# Mutating a minibinder against a SnoaL-like protein

The target is a SnoaL-like domain-containing protein from Microcoleaceae. Its binding site consists mostly of β-strands, bordered by loops and a little helix.

Target sequence: MLTLHVSTNHEVTIHHNTAKCQSAYQIYRIDPSRQAGENRLDTAGNYFHSLIQTTDGHWLIDGIKQTVVIVSGNPQVHGALRATY

Starting minibinder, 92 residues: SPERRYSFPLLLPPPAALRAAAARRPAAPARGGLVLVRVDIIVSPNEVEIRLPGGGVPAEDLFEVLDRALDDNFPPEEAEQIRRRIREEAQQ

The predicted pose of the binder on its target:
């Protein structure tokens, strides 16, 4: 499977000893083993990081969130959005 | 689709940066060579969230901690799906 990742609109907000980073992602997927018209799955959404600073000034990640806003194409194409077991 | 929420305490060898931070605080975590890390995992069709309510980990060690939590507590197929959601979208 072929993929293209795009990450944009990085925003960082710092308050005291906490920081939050937000970005938008777009992922374009093609599975060449599938027929045309059924071989694409494109997704877009947001990625969030949460960080906390130690007393020594080091930054640690204390949270990550991935959200999906847009889904287009065939859900059976391999990728992070295949949610079935 | 219902949200699924999990919370796991893990005993992990400290990553190098976490061990260095613990050494500057010689109270409890430096003893025994293991650190208790709590990992919360929230999964739904449109969202995956990982929380570390006990204070977090260095960025370079995050995926090792995530892999340990997933491999210890989920069936392999489910662990791989969650890992792809977080790791694939985090590349770059």
């Amino acid at each position: 499977m072929l993929t293209l990742h795009v990450s944009t609109n990085h925003e960082v907000t710092i308050h005291h000893n906490t920081a939050k980073c937000q970005s938008a992602y777009q992922i374009y997927r093609i599975d060449p083993s599938r027929q045309a018209g059924e071989n694409r799955l494109d997704t877009a959404g947001n990625y969030f990081h949460s960080l906390i600073q130690t007393t020594d000034g080091h930054w640690l990640i204390d949270g990550i969130k991935q959200t999906v806003v847009i889904v287009s194409g065939n859900p059976q194409v391999h990728g992070a959005l295949r949610a079935t077991y | 689709s219902p949200e699924r929420r999990y919370s796991f305490p893990l005993l992990l060898p400290p990553p190098a940066a976490l061990r260095a931070a613990a050494a500057r605080r010689p109270a409890a975590p430096a003893r025994g060579g293991l650190v208790l890390v709590r990992v919360d995992i929230i999964v739904s069709p449109n969202e995956v969230e990982i929380r570390l309510p006990g204070g977090g980990v260095p960025a370079e060690d995050l995926f090792e901690v995530l892999d340990r939590a997933l491999d210890d507590n989920f069936p392999p197929e489910e662990a791989e799906q969650i890992r792809r959601r977080i790791r694939e979208e985090a590349q770059q």

At the start, binder residues 46–52 pair backbone to backbone with the target strand from D62 to V68. Binder helix 2 covers target I61 and I64, while helix 3 reaches target R29, Y47 and Q66. All structures and outcomes here are computed; no binder was made or assayed. Each step mutates the reference, the best design so far.

## Step 1: G56A/E88D

G56A/E88D ranks far worse than the starting design. In a binder loop, alanine rests against target I52, L60 and D62, where glycine made only faint contact. On helix 3, residue 88 loses its backbone hydrogen bond to target H5, and the shorter aspartate finds no lasting partner. The binder shifts, and its I86 leaves target I64.

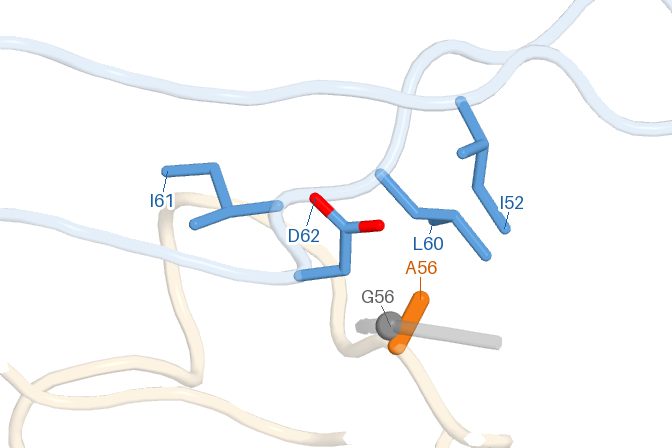
G56A beside target I52, L60, I61 and D62, with the old residue gray, the new one orange and the target blue. The close-ups each come from a single predicted structure, whose polar contacts are dashed; the text counts only contacts that most of the models share.

## Step 2: R25H/Q81E

With R25H/Q81E, predicted binding is essentially unchanged, and the reference stays. Binder loop residue 25 has no stable target contact in either form. Residue 81 on helix 3 goes from grazing target R82 and T84 to grazing L81. Such peripheral placement probably explains why the charge changes are tolerated.

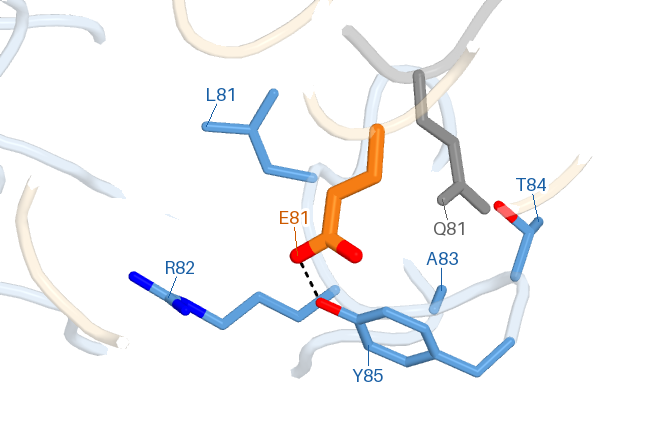
Q81E with target residues L81 to Y85.

## Step 3: R25Q/G55L

R25Q/G55L is predicted to be very harmful, and the binder can no longer be placed reliably. Its loop residue G55 lay at the edge of target I52, L60 and D62, while R25 had no lasting contact. Leucine may restrict a loop that needs glycine's backbone freedom, though neither mutation is tested alone.

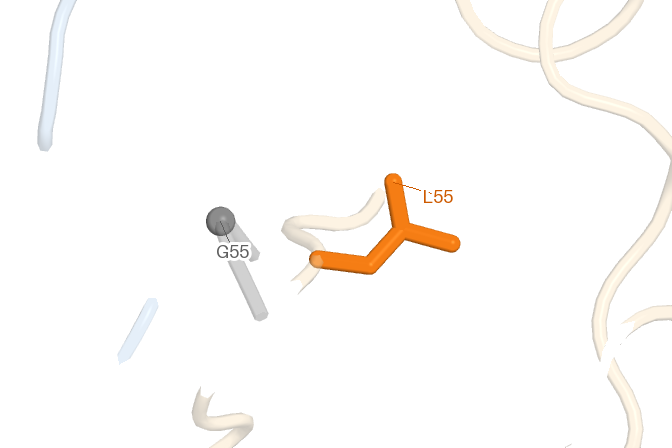
G55L, overlaid on the reference pose.

## Step 4: V48E/E49R

The modelled interface deteriorates sharply with V48E/E49R, leaving no dependable pose. On binder strand 3, V48 paired with the backbone of target Q66, and E49 lay against target K65. Replacing a strand-favoring valine with a charged residue could disturb that pairing, and arginine could repel the lysine.

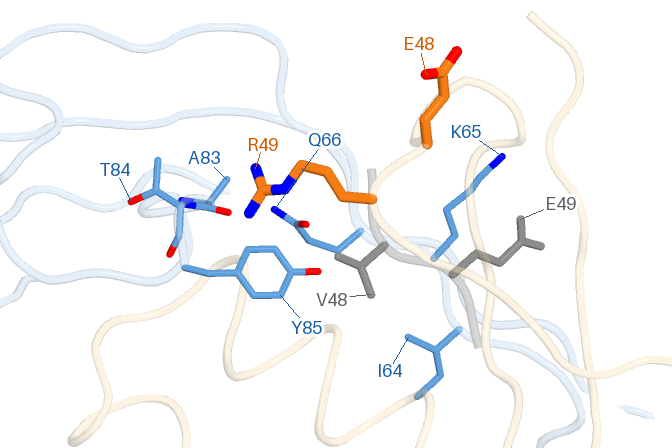
V48E/E49R on the reference pose, near target I64, K65, Q66 and Y85.

## Step 5: L52V/L62V

L52V/L62V is far inferior by the score. Binder loop residue 52 keeps its backbone hydrogen bond to target D62 but stops packing against it. On helix 2, V62 still reaches target I64 but loses I61. Binder I86 also leaves target I64, although binder E47 gains contact with T67. Valine seems too short to replace one or both leucines.

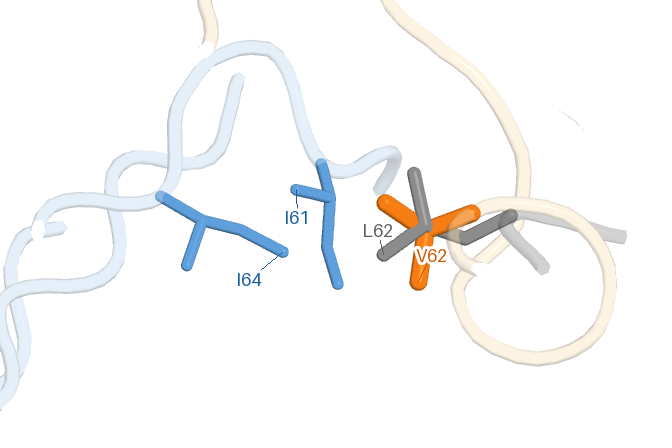
L62V with target I61 and I64.

## Step 6: G56A/Q81E

Predicted binding is greatly reduced by G56A/Q81E, and the binder's placement becomes uncertain. Both original residues only brushed the target, so their contacts explain little. Q81E was tolerated in step 2, which points tentatively to the loss of the loop glycine in this design.

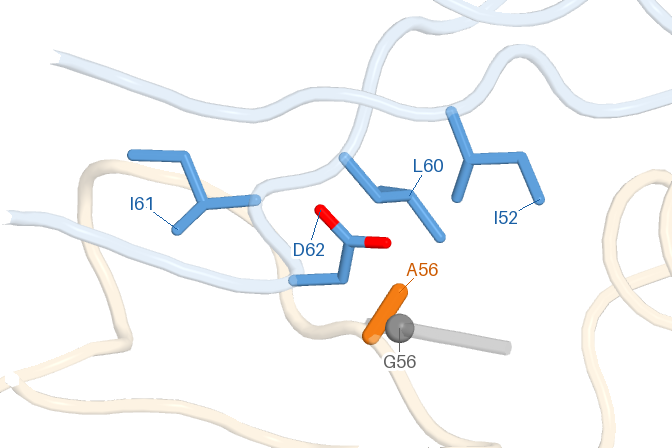
G56A near target I52, L60, I61 and D62.

## Step 7: A69Q/E89L

A69Q/E89L ranks far below the reference. Residue 69 on binder helix 2 has no stable target contact before or after. On helix 3, leucine 89 lies against target Y47, I64 and Q66 but cannot keep glutamate's salt bridge to R29. The pose moves: binder L62 and I86 come off target I64 as F63 arrives there. The lost charge pair and rearranged packing may outweigh the new contacts.

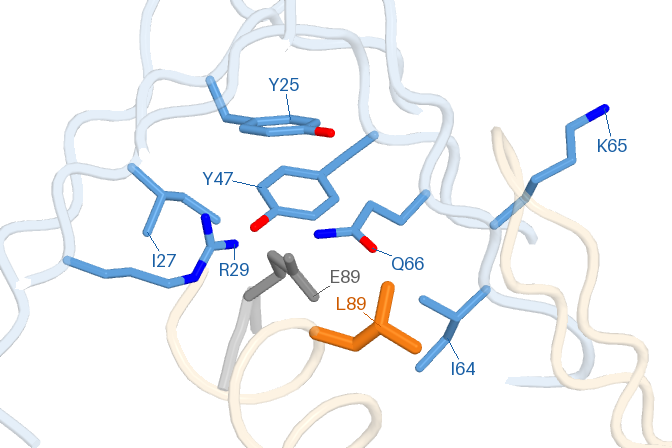
E89L among target R29, Y47, I64 and Q66.

## Step 8: G56V/R85I

G56V/R85I is predicted to be severely harmful, with no trustworthy pose. R85 on binder helix 3 hydrogen-bonded to target Q66 and lay along A80 and L81. Isoleucine lacks that reach and polar tip, while valine restricts the loop at 56 much more than glycine does. Either could be responsible.

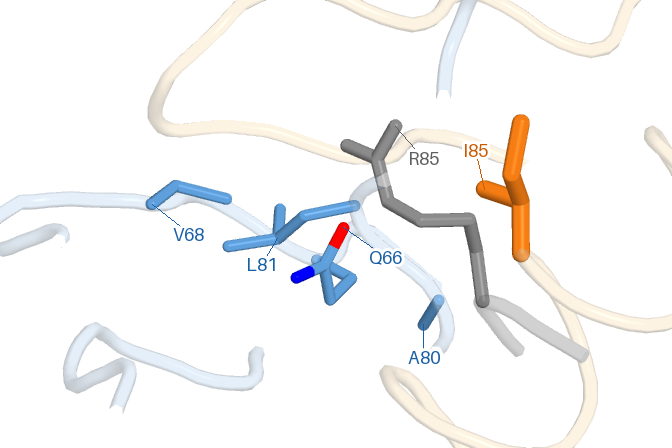
R85I on the reference pose, with target Q66, V68, A80 and L81.

## Step 9: N46E/A90F

N46E/A90F ranks better and becomes the reference. Binder loop residue 46 keeps its backbone bond to target V68. On helix 3, where alanine had no lasting contact, F90 settles against target Y47, I64, K65 and Q66. The ring plausibly helps by covering this partly hydrophobic patch, though its effect is not separated from that of N46E.

The pose also shifts. Binder E47 gains a salt bridge to target K65 and binder I50 packs against target I64, while binder R85 loses its hydrogen bond to Q66 and binder I86 leaves I64.

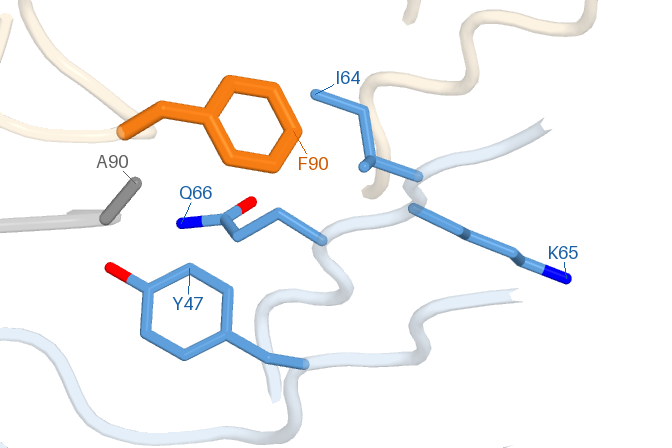
A90F with target Y47, I64, K65 and Q66.

## Step 10: L52W/F90Y

L52W/F90Y reduces predicted binding. Binder W52 spreads over target I61, D62 and G63 and adds a hydrogen bond to the I61 backbone. Binder Y90 keeps most of the ring's packing and bonds to the backbone of target K65, but binder E47 loses its salt bridge to that lysine. The new hydrogen bonds may not repay the cost of taking polar groups out of water.

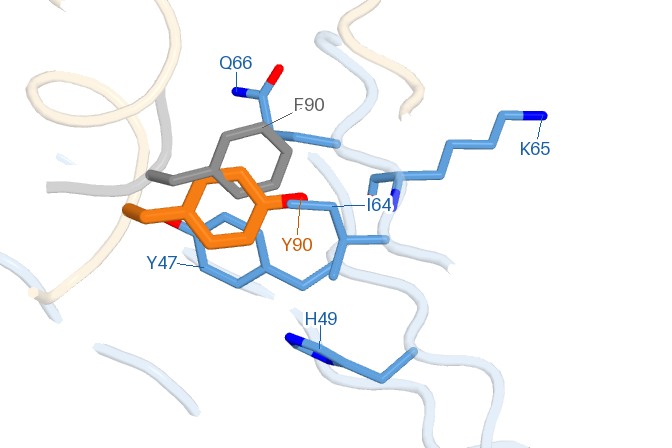
F90Y beside target Y47, H49, I64, K65 and Q66.

## Step 11: E88D/E89M

E88D/E89M is predicted to be harmless but brings no clear gain, so it is not kept. Binder residue 88 moves from target H78 and G79 to H5, I27 and Y47, and forms a salt bridge with R29. Methionine 89 trades hydrogen bonds to target Y47 and Q66 for broader packing, while binder F90 loses Y47 and binder E47 loses its salt bridge. Gains and losses appear to cancel.

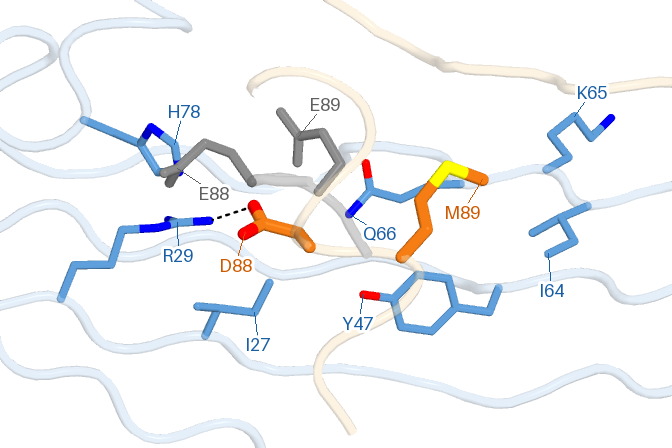
E88D/E89M with target I27, R29, Y47, Q66 and H78.

## Step 12: R19H/I50G

R19H/I50G ranks much worse, and no reliable complex emerges. R19 on binder helix 1 had formed a salt bridge with target D56 and touched H58. I50 on strand 3 had held target I64 through both backbone and side chain. Mostly neutral histidine is a poor partner for aspartate, and glycine removes packing and tends to loosen strands, so both may contribute.

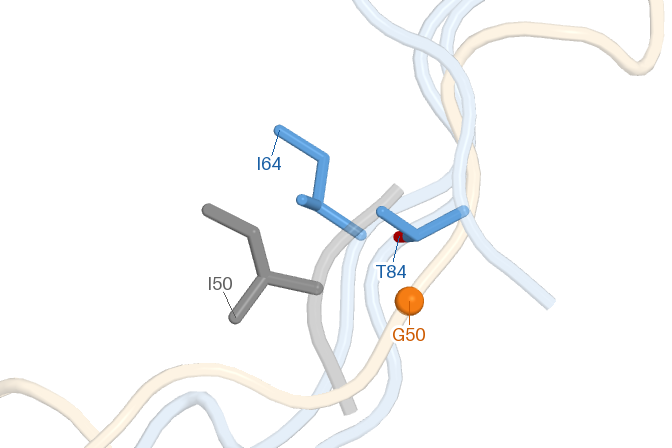
I50G with target I64 and T84.

## Step 13: G56A/E88D

Applied to the reference carrying N46E/A90F, G56A/E88D improves the modelled interface and is carried forward. Binder A56 again meets target I52, L60 and D62. Residue 88, previously against target H78 and G79, now makes a salt bridge with R29, a hydrogen bond with H78 and a backbone bond to H5. Binder R19 also gains contact with target T54.

The same pair ranked far worse in step 1, where D88 had no partner. The pose reached in step 9 probably brings the short acid within range of target R29.

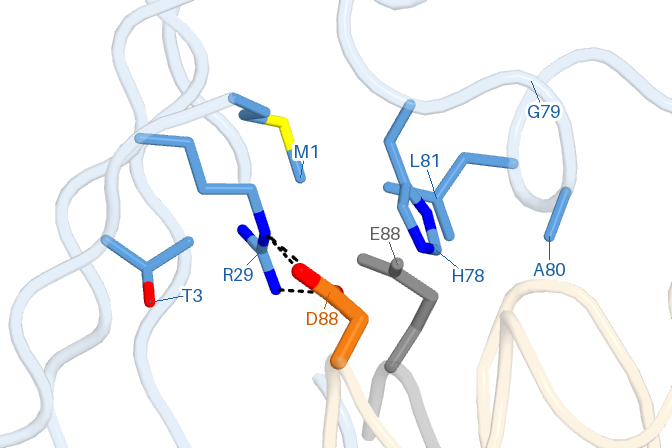
E88D near target T3, R29, H78 and G79.

## Step 14: S1H/F90W

By the score, S1H/F90W is far inferior to the new reference. The binder's first residue has no stable target contact in either form. W90 touches the same target residues as phenylalanine, but the salt bridge from binder E47 to target K65 disappears. The larger ring may fit poorly, although the contacts hardly explain so large a drop.

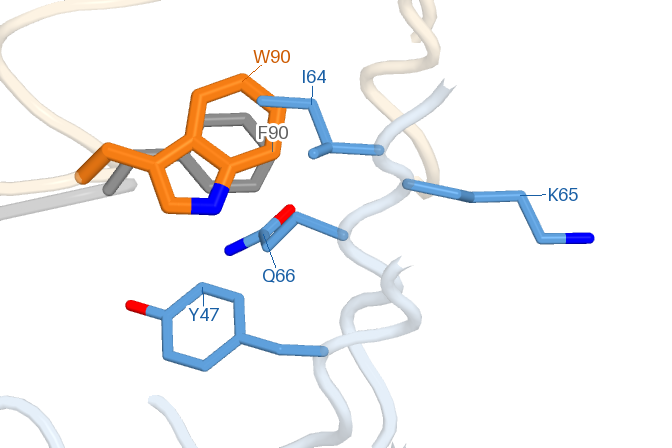
F90W with target Y47, I64, K65 and Q66.

## Step 15: V48E/E89Y

Predicted binding falls steeply with V48E/E89Y, and the pose is unresolved. Binder E89 had a salt bridge to target R29 and hydrogen bonds to Y47 and Q66, and tyrosine cannot supply its charge. V48E again puts an acid into the pairing strand, as in step 4, so either mutation could account for the loss.

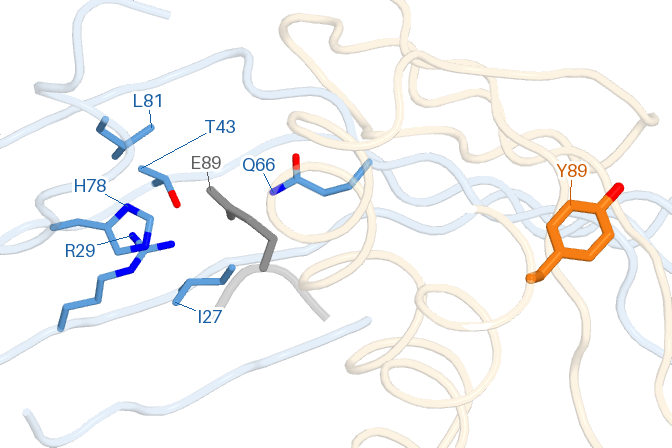
E89Y overlaid on the reference pose, near target I27, R29, Q66 and H78.

## Step 16: A21R/R84A

A21R/R84A ranks about level with the reference, which is retained. Neither binder residue had a lasting target contact. Now R21 on helix 1 just grazes target N17, and A84 on helix 3 grazes L81. Binder E47 loses its salt bridge to target K65 here too, suggesting that this bridge alone is not decisive.

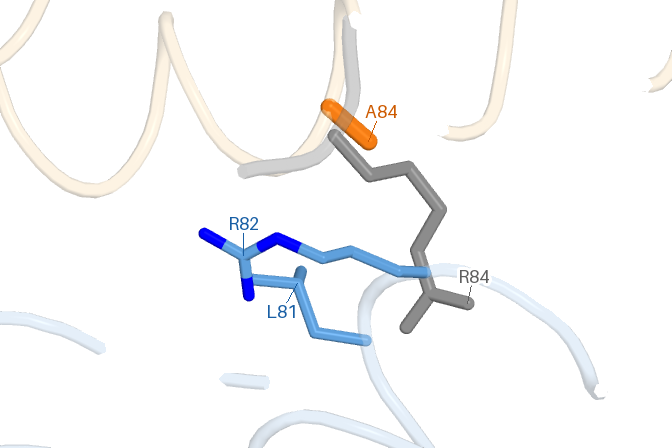
R84A beside target L81 and R82.

## Step 17: P58K/D88A

P58K/D88A is predicted to be harmful. Binder loop residue 58 still lies against target L60, though without proline's rigidity. A88 makes only a backbone hydrogen bond to target R29, giving up the salt bridge and the bonds to H5 and H78. Binder A56 also loses contact with target D62. Removing the carboxylate is a likely cause, but a looser loop may contribute.

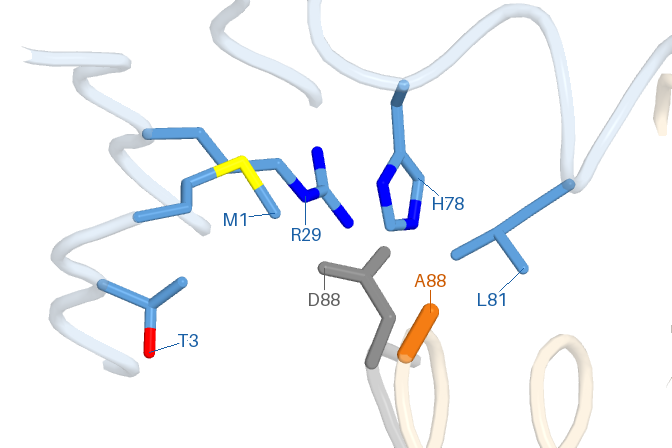
D88A with target M1, T3, R29, H78 and L81.

## What the target wants from a binder

The best design carries N46E/G56A/E88D/A90F. It ranks far better than the start, and its interface is predicted with confidence.

Final sequence: SPERRYSFPLLLPPPAALRAAAARRPAAPARGGLVLVRVDIIVSPEEVEIRLPGGAVPAEDLFEVLDRALDDNFPPEEAEQIRRRIRDEFQQ

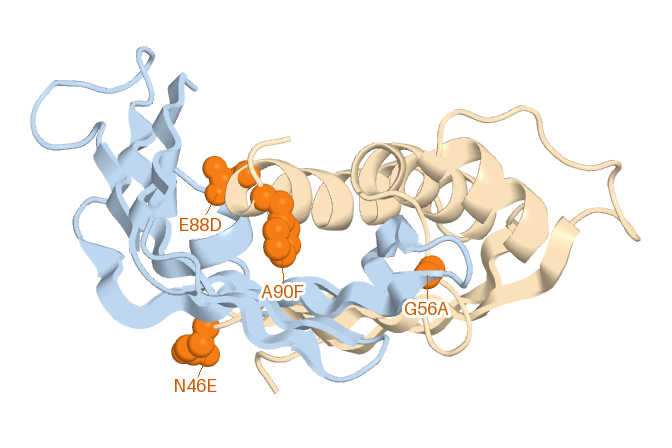
The final complex, with the target pale blue, the binder pale orange and the mutated side chains as orange spheres.

The predictions favor a binder that extends the target's sheet, pairing binder residues 46, 48, 50, 52 and 57 with the backbones of target V68, Q66, I64, D62 and I61. The preferred design keeps β-branched hydrophobic residues at binder 48 and 50, and leucines at 52 and 62.

On binder helix 3, they favor phenylalanine at 90 over target Y47 and I64, with acids at 88 and 89 facing target R29, although methionine at 89 is tolerated alongside D88. Alanine at binder 56 and aspartate at 88 help as a pair only once N46E/A90F is present, so a rejected pair can be worth retesting after the pose changes.

Because the mutations come in pairs, what to avoid is partly inferred. On the binder, the predictions disfavor an acid at 48, glycine at 50, shortening both leucines, bulky residues at 55 or 56, enlarging the ring at 90, and removing the acid at 88. Peripheral binder positions 21, 81 and 84 appear more tolerant of change.